A phenylalanine on a helix, flanked by alanines, a valine and a second phenylalanine, marks this site on UPF0235 protein AZOSEA09540, from Pseudomonadota. Here we compare variants of a nanobody modelled against it.

Target sequence: MDWLREAADGSLVLSLHVQPGAKKTEFVGPHGEAMKLRLAAPPVDGKANAALTVFLAAFCGVGRSAVSLLSGETSRAKRVRIEGAGSEALARLRALG

Starting nanobody: QLQLQESGPGLVKPSETLSLTCTVSGGSVNAKYSLDSWIRQPPGKGLEWIGHILYDGSTQYNPSLKNRVTISVDTSKNQFSLKLSSVTAADTAVYYCARSDSQKKNGDSRGQGTLVTVSS

Structure prediction before any mutation:
């Protein structure tokens, strides 16, 4: 199941399948070993990656510098690291399924 | 200094719609890089995320609440709102509105909470 993993240092690691060019930004649901995310941003890597970072930071209640892309800069399959997310952020992510 | 205040009826009858408003002061609702959300805490239980509205108007709701949730913004009144339809006693909780701002180190704010009881 696990698109959401807690790393040994306490950070979160998300495995996402990102679809840019959407009307709204929303988590769609688990798809394989990833969580599918529609992203309201142009399908241009720099803009999509920046919009993804802003959204995840706000969702998790952290600053943008706490969100970093581990892999998938030019791929829909992305791994993202989130530092400093508290138990509320983890609960919100878990609620997504 | 940003402040959030919940308002609305404290008592709602089963099957009706719970309706709450969050008034934002010291800042703007729908501010860029911010996410406005609703959270609740049923008696004796932990906090439960209800959903959010993003600065671009995008919404996401807790799947466990399915199609019962609507979150909206009224920029003219500097407010965002929650509607939770078809309530039951299980929806009795303290409801909080909250703001996350990804541009600020301490950009999180939460209202003081308002108890909503679902009862005949």
């Amino acid at each position: 199941m696990d698109w959401l993993r807690e790393a040994a240092d306490g950070s979160l690691v998300l495995s996402l399948h990102v679809q840019p060019g959407a009307k709204k930004t929303e988590f769609v649901g688990p798809h394989g070993e990833a969580m599918k995310l529609r992203l309201a941003a142009p399908p241009v890597d720099g803009k999509a990656n920046a919009a993804l970072t802003v959204f995840l930071a706000a969702f998790c209640g952290v600053g943008r510098s706490a969100v970093s892309l581990l892999s998938g800069e030019t791929s829909r399959a992305k791994r993202v690291r989130i530092e400093g997310a508290g138990s509320e952020a983890l609960a919100r992510l878990r609620a997504l399924g | 200094q940003l402040q959030l205040q919940e308002s609305g009826p404290g008592l709602v009858k089963p099957s009706e719609t719970l309706s709450l408003t969050c008034t934002v002061s010291g800042g703007s609702v729908n501010a860029k890089y911010s996410l406005d959300s609703w959270i609740r805490q049923p008696p004796g239980k932990g906090l439960e995320w209800i959903g959010h509205i993003l600065y671009d108007g995008s919404t996401q709701y807790n799947p466990s609440l399915k199609n019962r949730v609507t979150i909206s913004v009224d920029t003219s009144k500097n407010q965002f709102s929650l509607k939770l339809s078809s309530v039951t006693a299980a929806d009795t909780a303290v409801y909080y509105c909250a703001r996350s701002d990804s541009q600020k180190k301490n950009g999180d704010s939460r209202g003081q909470g308002t108890l909503v009881t679902v009862s005949s």

Every structure and every shift in binding is a computed prediction, with no measurement to confirm it. Each round makes one edit to the template, the best nanobody so far. Numbering runs sequentially along each chain and follows no antibody scheme.

Problem: The binder's Gln60, in CDR2, lies against target Glu26 and Phe27 and hydrogen-bonds to the Phe27 backbone. How would tryptophan in place of Gln60 change the interaction?

Solution: It is predicted to weaken it greatly, and no reliable pose emerges. The bulky ring probably cannot fit where glutamine makes its bond.

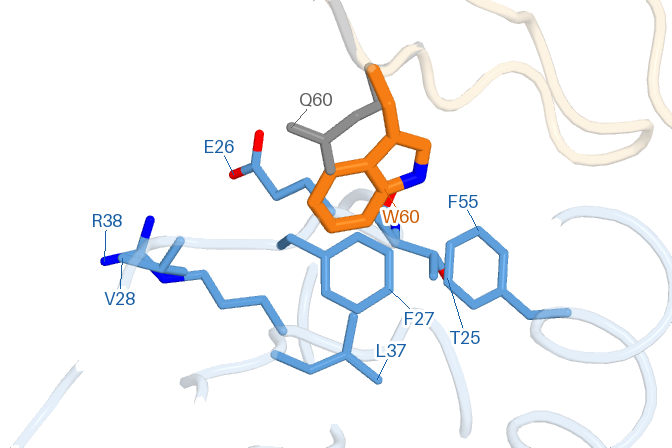
Tryptophan (orange) in place of Gln60 (gray), overlaid on the template's pose, with target residues including Glu26, Phe27 and Phe55 in blue. Dashes in these pictures mark polar contacts in a single prediction; the discussion ignores those that don't recur across predictions.

Problem: In CDR1, Leu35 rests on the target's Ala58 and Phe59. Does histidine in place of Leu35 help or hurt?

Solution: It hurts badly in the prediction, leaving the nanobody's placement uncertain. A polar ring likely suits this greasy patch poorly.

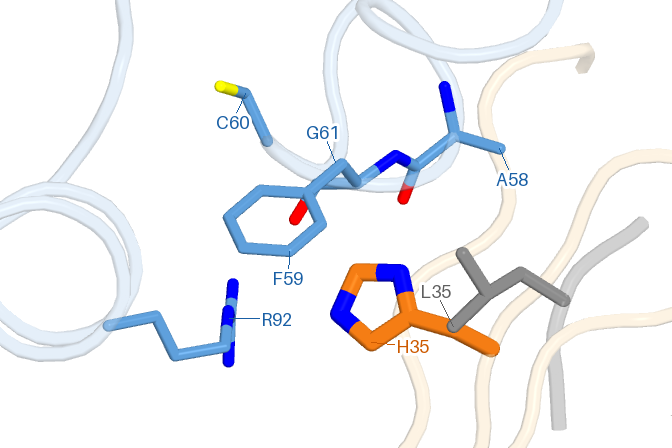
Histidine in place of Leu35, near target Ala58, Phe59 and Arg92.

Problem: Ser37, in CDR1, only grazes target Arg92. Would alanine in place of Ser37 be expected to raise or lower binding?

Solution: Raise it, most likely, and by a wide predicted margin. This variant becomes the template. Ala37 makes no lasting target contact, but the binder's Ser102 now reaches target Val54. Removing the hydroxyl may help the nanobody's own packing.

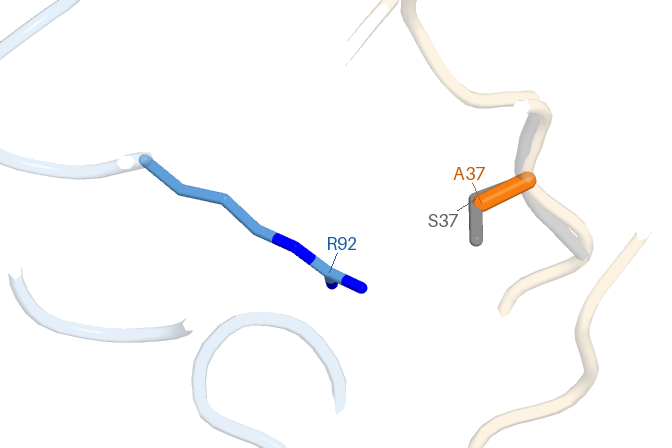
Alanine in place of Ser37, beside target Arg92.

Problem: Asn30, in CDR1, has no stable contact with the target. How would serine in place of Asn30 change the interaction?

Solution: It would weaken the modelled interaction. Serine makes no steady contact either, while binder Tyr55 leaves target Val54 and binder Arg110 loses its salt bridge to target Glu88. The effect seems indirect, perhaps through loop shape.

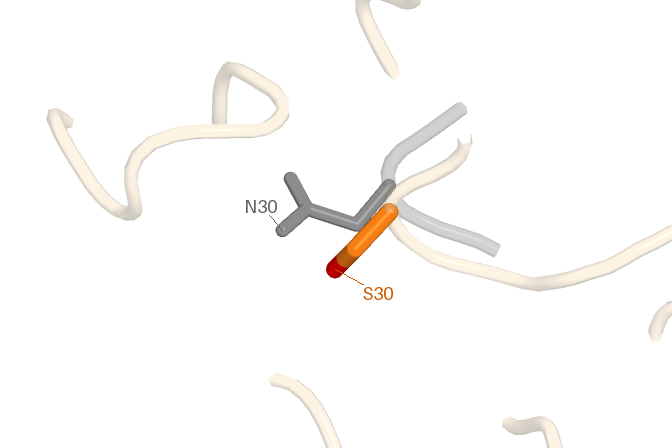
Serine in place of Asn30, with no target residue close enough to draw.

Problem: Asp36, also in CDR1, makes no persistent target contact. Does tryptophan in place of Asp36 help or hurt?

Solution: It hurts predicted binding severely, and the complex has no convincing arrangement. So large a side chain may disturb the fold that positions neighbouring Leu35.

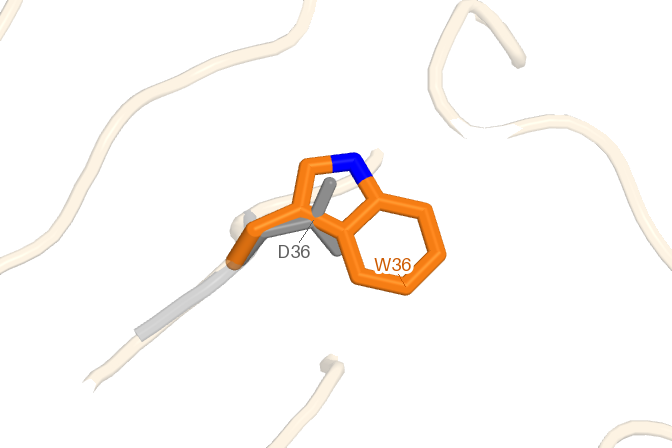
Tryptophan in place of Asp36, overlaid on the template's pose, with no target residue in range.

Problem: Tyr33, in CDR1, leans on target Val54. Would phenylalanine in place of Tyr33 be expected to raise or lower binding?

Solution: Neither; predicted binding is about the same, and the template keeps tyrosine. Phenylalanine still meets Val54, suggesting the hydroxyl is dispensable.

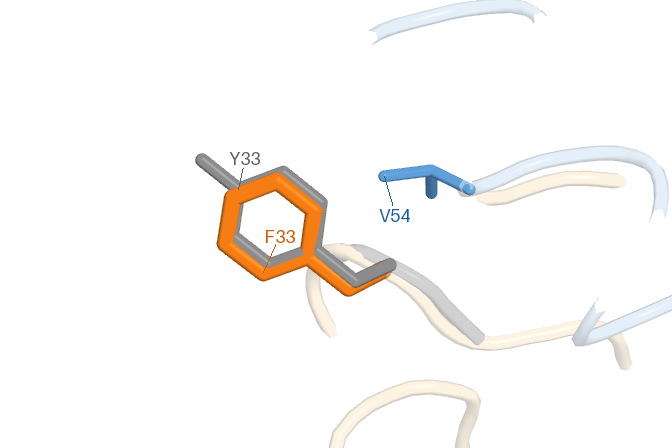
Phenylalanine in place of Tyr33, beside target Val54.

Problem: Ser100, in CDR3, sits against target Ala58 and hydrogen-bonds to its backbone. How would valine in place of Ser100 change the interaction?

Solution: It is expected to weaken it sharply, with no trustworthy pose. Valine has no hydroxyl for that bond, and its branched side chain may crowd the helix.

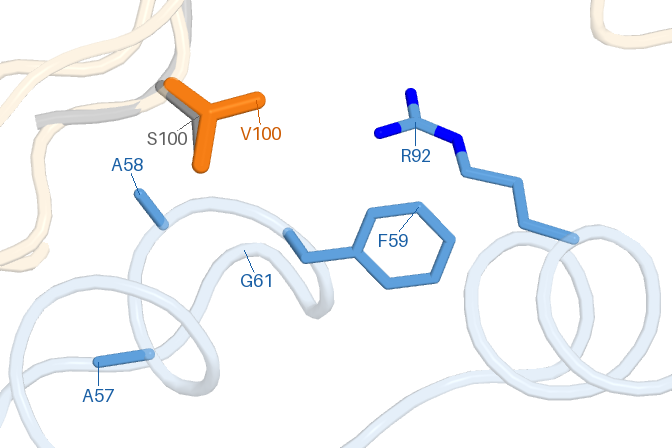
Valine in place of Ser100, overlaid on the template's pose, near target Ala57, Ala58 and Phe59.

Problem: Asp108, in CDR3, touches Gly61 in a target loop. Does serine in place of Asp108 help or hurt?

Solution: It helps, by the prediction, and joins Ala37 in the template. Ser108 only brushes Gly61, so added contact cannot explain the gain. Shedding a charge that has no evident partner may make the approach less costly.

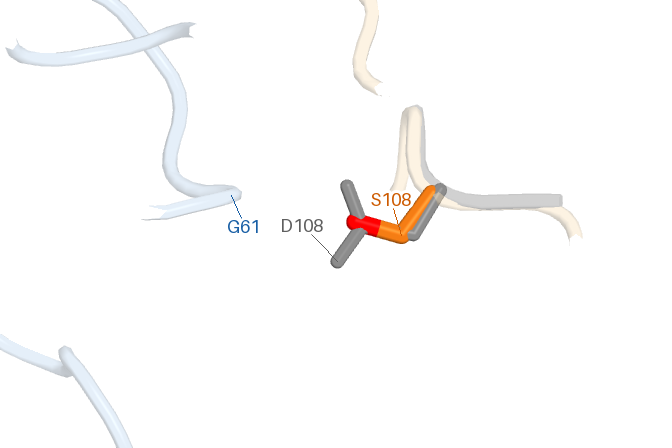
Serine in place of Asp108, beside target Gly61.

Problem: The binder's Tyr33 sets its ring against target Val54. Would tryptophan in place of Tyr33 be expected to raise or lower binding?

Solution: Neither; computed binding is roughly unchanged, so the template stands. Tryptophan also contacts Val54, and its extra surface apparently adds little.

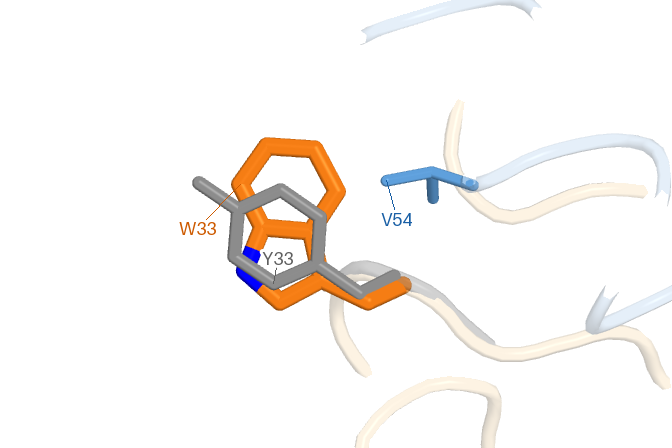
Tryptophan in place of Tyr33, beside target Val54.

Problem: Ser102, in CDR3, nestles against target Val54, Ala57 and Ala58, and its backbone hydrogen-bonds to that of target Arg64. How would phenylalanine in place of Ser102 change the interaction?

Solution: It would weaken the computed interaction drastically, leaving no dependable pose. A spot this close to the helix probably has no room for a ring.

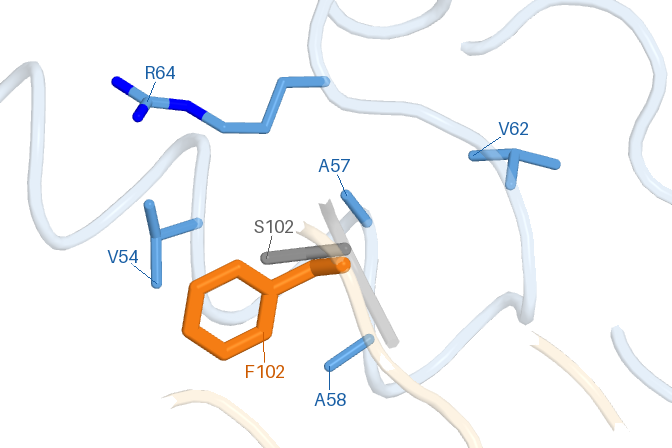
Phenylalanine in place of Ser102, near target Val54, Ala57, Ala58 and Arg64.

Problem: Ser58, in CDR2, touches target Lys24 and Thr25 and hydrogen-bonds to the Thr25 backbone. Does asparagine in place of Ser58 help or hurt?

Solution: Neither, according to the prediction, and serine stays. Asparagine keeps the Lys24 contact and the backbone bond, and adds a hydrogen bond to target Glu26. Binder Ile39, Trp49 and Asp56 gain contacts with target Glu88, Ala95 and the Thr25 backbone, respectively. More contacts need not mean a better design.

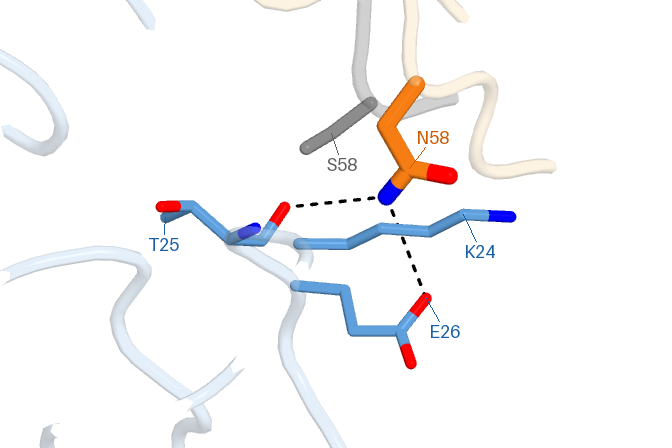
Asparagine in place of Ser58, near target Lys24, Thr25 and Glu26.

Problem: Back in CDR1, Tyr33 covers target Val54. Would valine in place of Tyr33 be expected to raise or lower binding?

Solution: Lower it, most likely, and the predicted drop is large. Valine holds no regular target contact, and the nanobody shifts. Binder Leu54 leaves target Thr25, binder Tyr55 leaves target Val54, and binder Ser58 loses its bond to the Thr25 backbone. Valine seems too short to stand in for the ring.

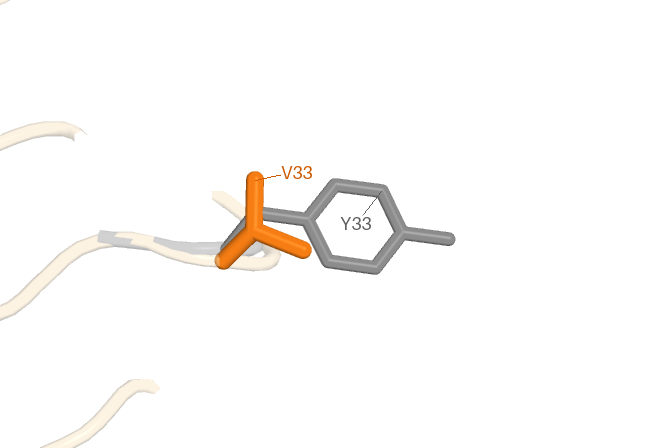
Valine in place of Tyr33, with the template overlaid on the new pose and no target residue near enough to draw.

Problem: The binder's Ser58 lies beside target Lys24 and Thr25, bonding to the latter's backbone. How would glutamine in place of Ser58 change the interaction?

Solution: It is predicted to weaken it greatly. Glutamine touches Lys24 but loses the backbone bond, although binder Ile39 and Trp49 again reach target Glu88 and Ala95. Since asparagine is tolerated, the extra methylene probably carries the amide past its partner.

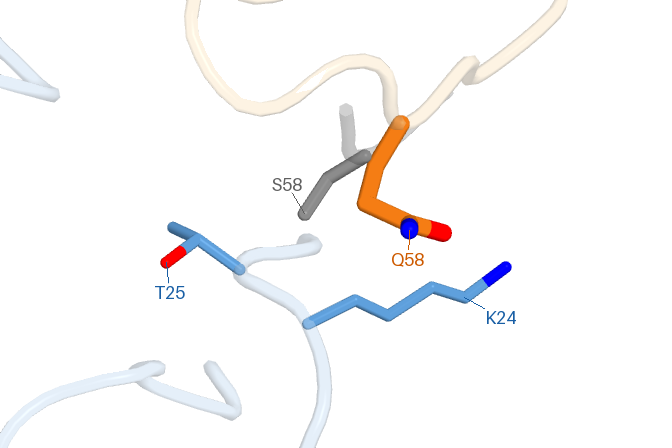
Glutamine in place of Ser58, near target Lys24 and Thr25.

Problem: His52, in CDR2, rests against target Phe59. Does leucine in place of His52 help or hurt?

Solution: It hurts modelled binding badly, even though leucine still meets Phe59. Binder Gln60 trades target Glu26 for Phe59 and Leu96, and binder Trp49 gains target Ala95. Binder Leu54 and Ser58 lose their packing against target Thr25 and Lys24, respectively. Histidine's flat, polar ring may keep CDR2 aligned in a way leucine cannot.

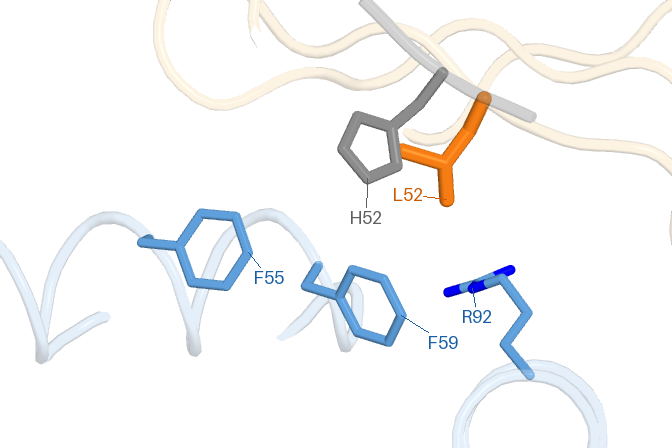
Leucine in place of His52, near target Phe55, Phe59 and Arg92.

Problem: Lys104, in CDR3, just skims target Val62 and Gly63. Would threonine in place of Lys104 be expected to raise or lower binding?

Solution: Lower it, the prediction says. Threonine skims the same pair, and binder Pro63 gains contact with target Leu96. These contacts do not explain the loss.

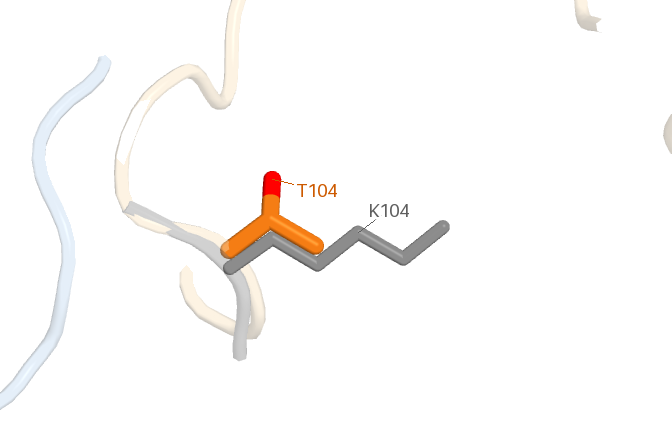
Threonine in place of Lys104, with no target residue close enough to show.

Problem: The binder's Tyr33 has target Val54 as its packing partner. How would leucine in place of Tyr33 change the interaction?

Solution: It is expected to weaken it. Leucine reaches Val54, but binder Tyr55 and Ser102 both lose touch with that residue. With the aromatics level, leucine behind and valine far behind, a broad ring seems to support the surrounding contacts best.

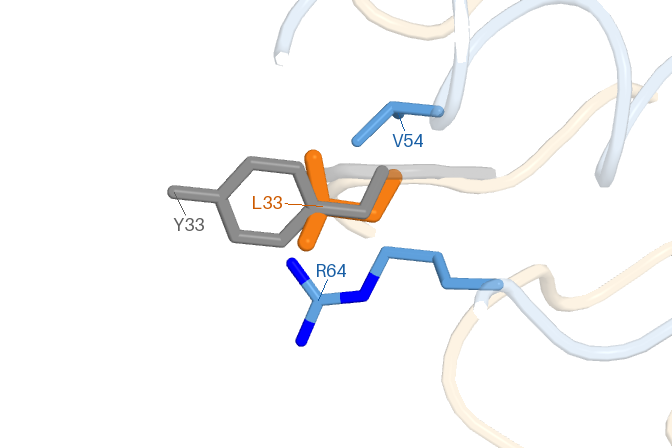
Leucine in place of Tyr33, near target Val54 and Arg64.

The best design overall carries alanine in place of Ser37 and serine in place of Asp108, and its predicted binding is far better than the starting nanobody's.

Final nanobody: QLQLQESGPGLVKPSETLSLTCTVSGGSVNAKYSLDAWIRQPPGKGLEWIGHILYDGSTQYNPSLKNRVTISVDTSKNQFSLKLSSVTAADTAVYYCARSDSQKKNGSSRGQGTLVTVSS

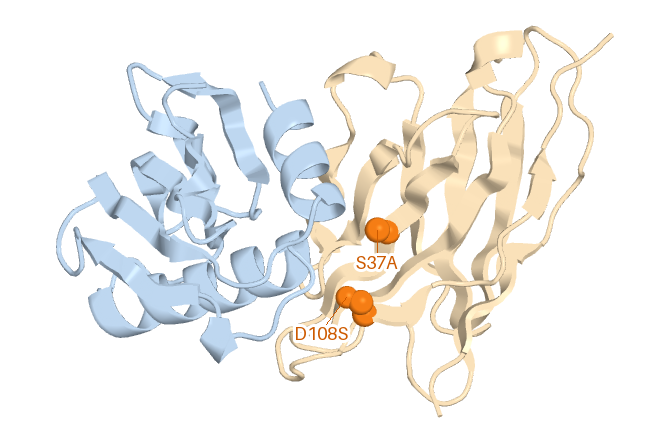
The whole final complex, with the target in pale blue, the binder in pale orange, and the binder's Ala37 and Ser108 side chains as orange spheres.

The predictions favor a binder that fits closely around the target helix bearing Val54, Ala58 and Phe59. On the binder, that means an aromatic ring at position 33, a nonpolar leucine at 35, histidine at 52 and small serines at 100 and 102, the first offering a hydroxyl to the target's backbone. Along the target stretch from Lys24 to Phe27, they favor polar side chains sized to reach the backbone: serine or asparagine at binder position 58, and glutamine at 60.

Where the binder makes little direct contact, they prefer alanine at 37 and an uncharged serine at 108, with Asn30, Asp36 and Lys104 left in place. They argue against bulky rings at 36, 60 and 102, aliphatic side chains at 33, 52 and 100, a polar ring at 35, and the longer amide at 58.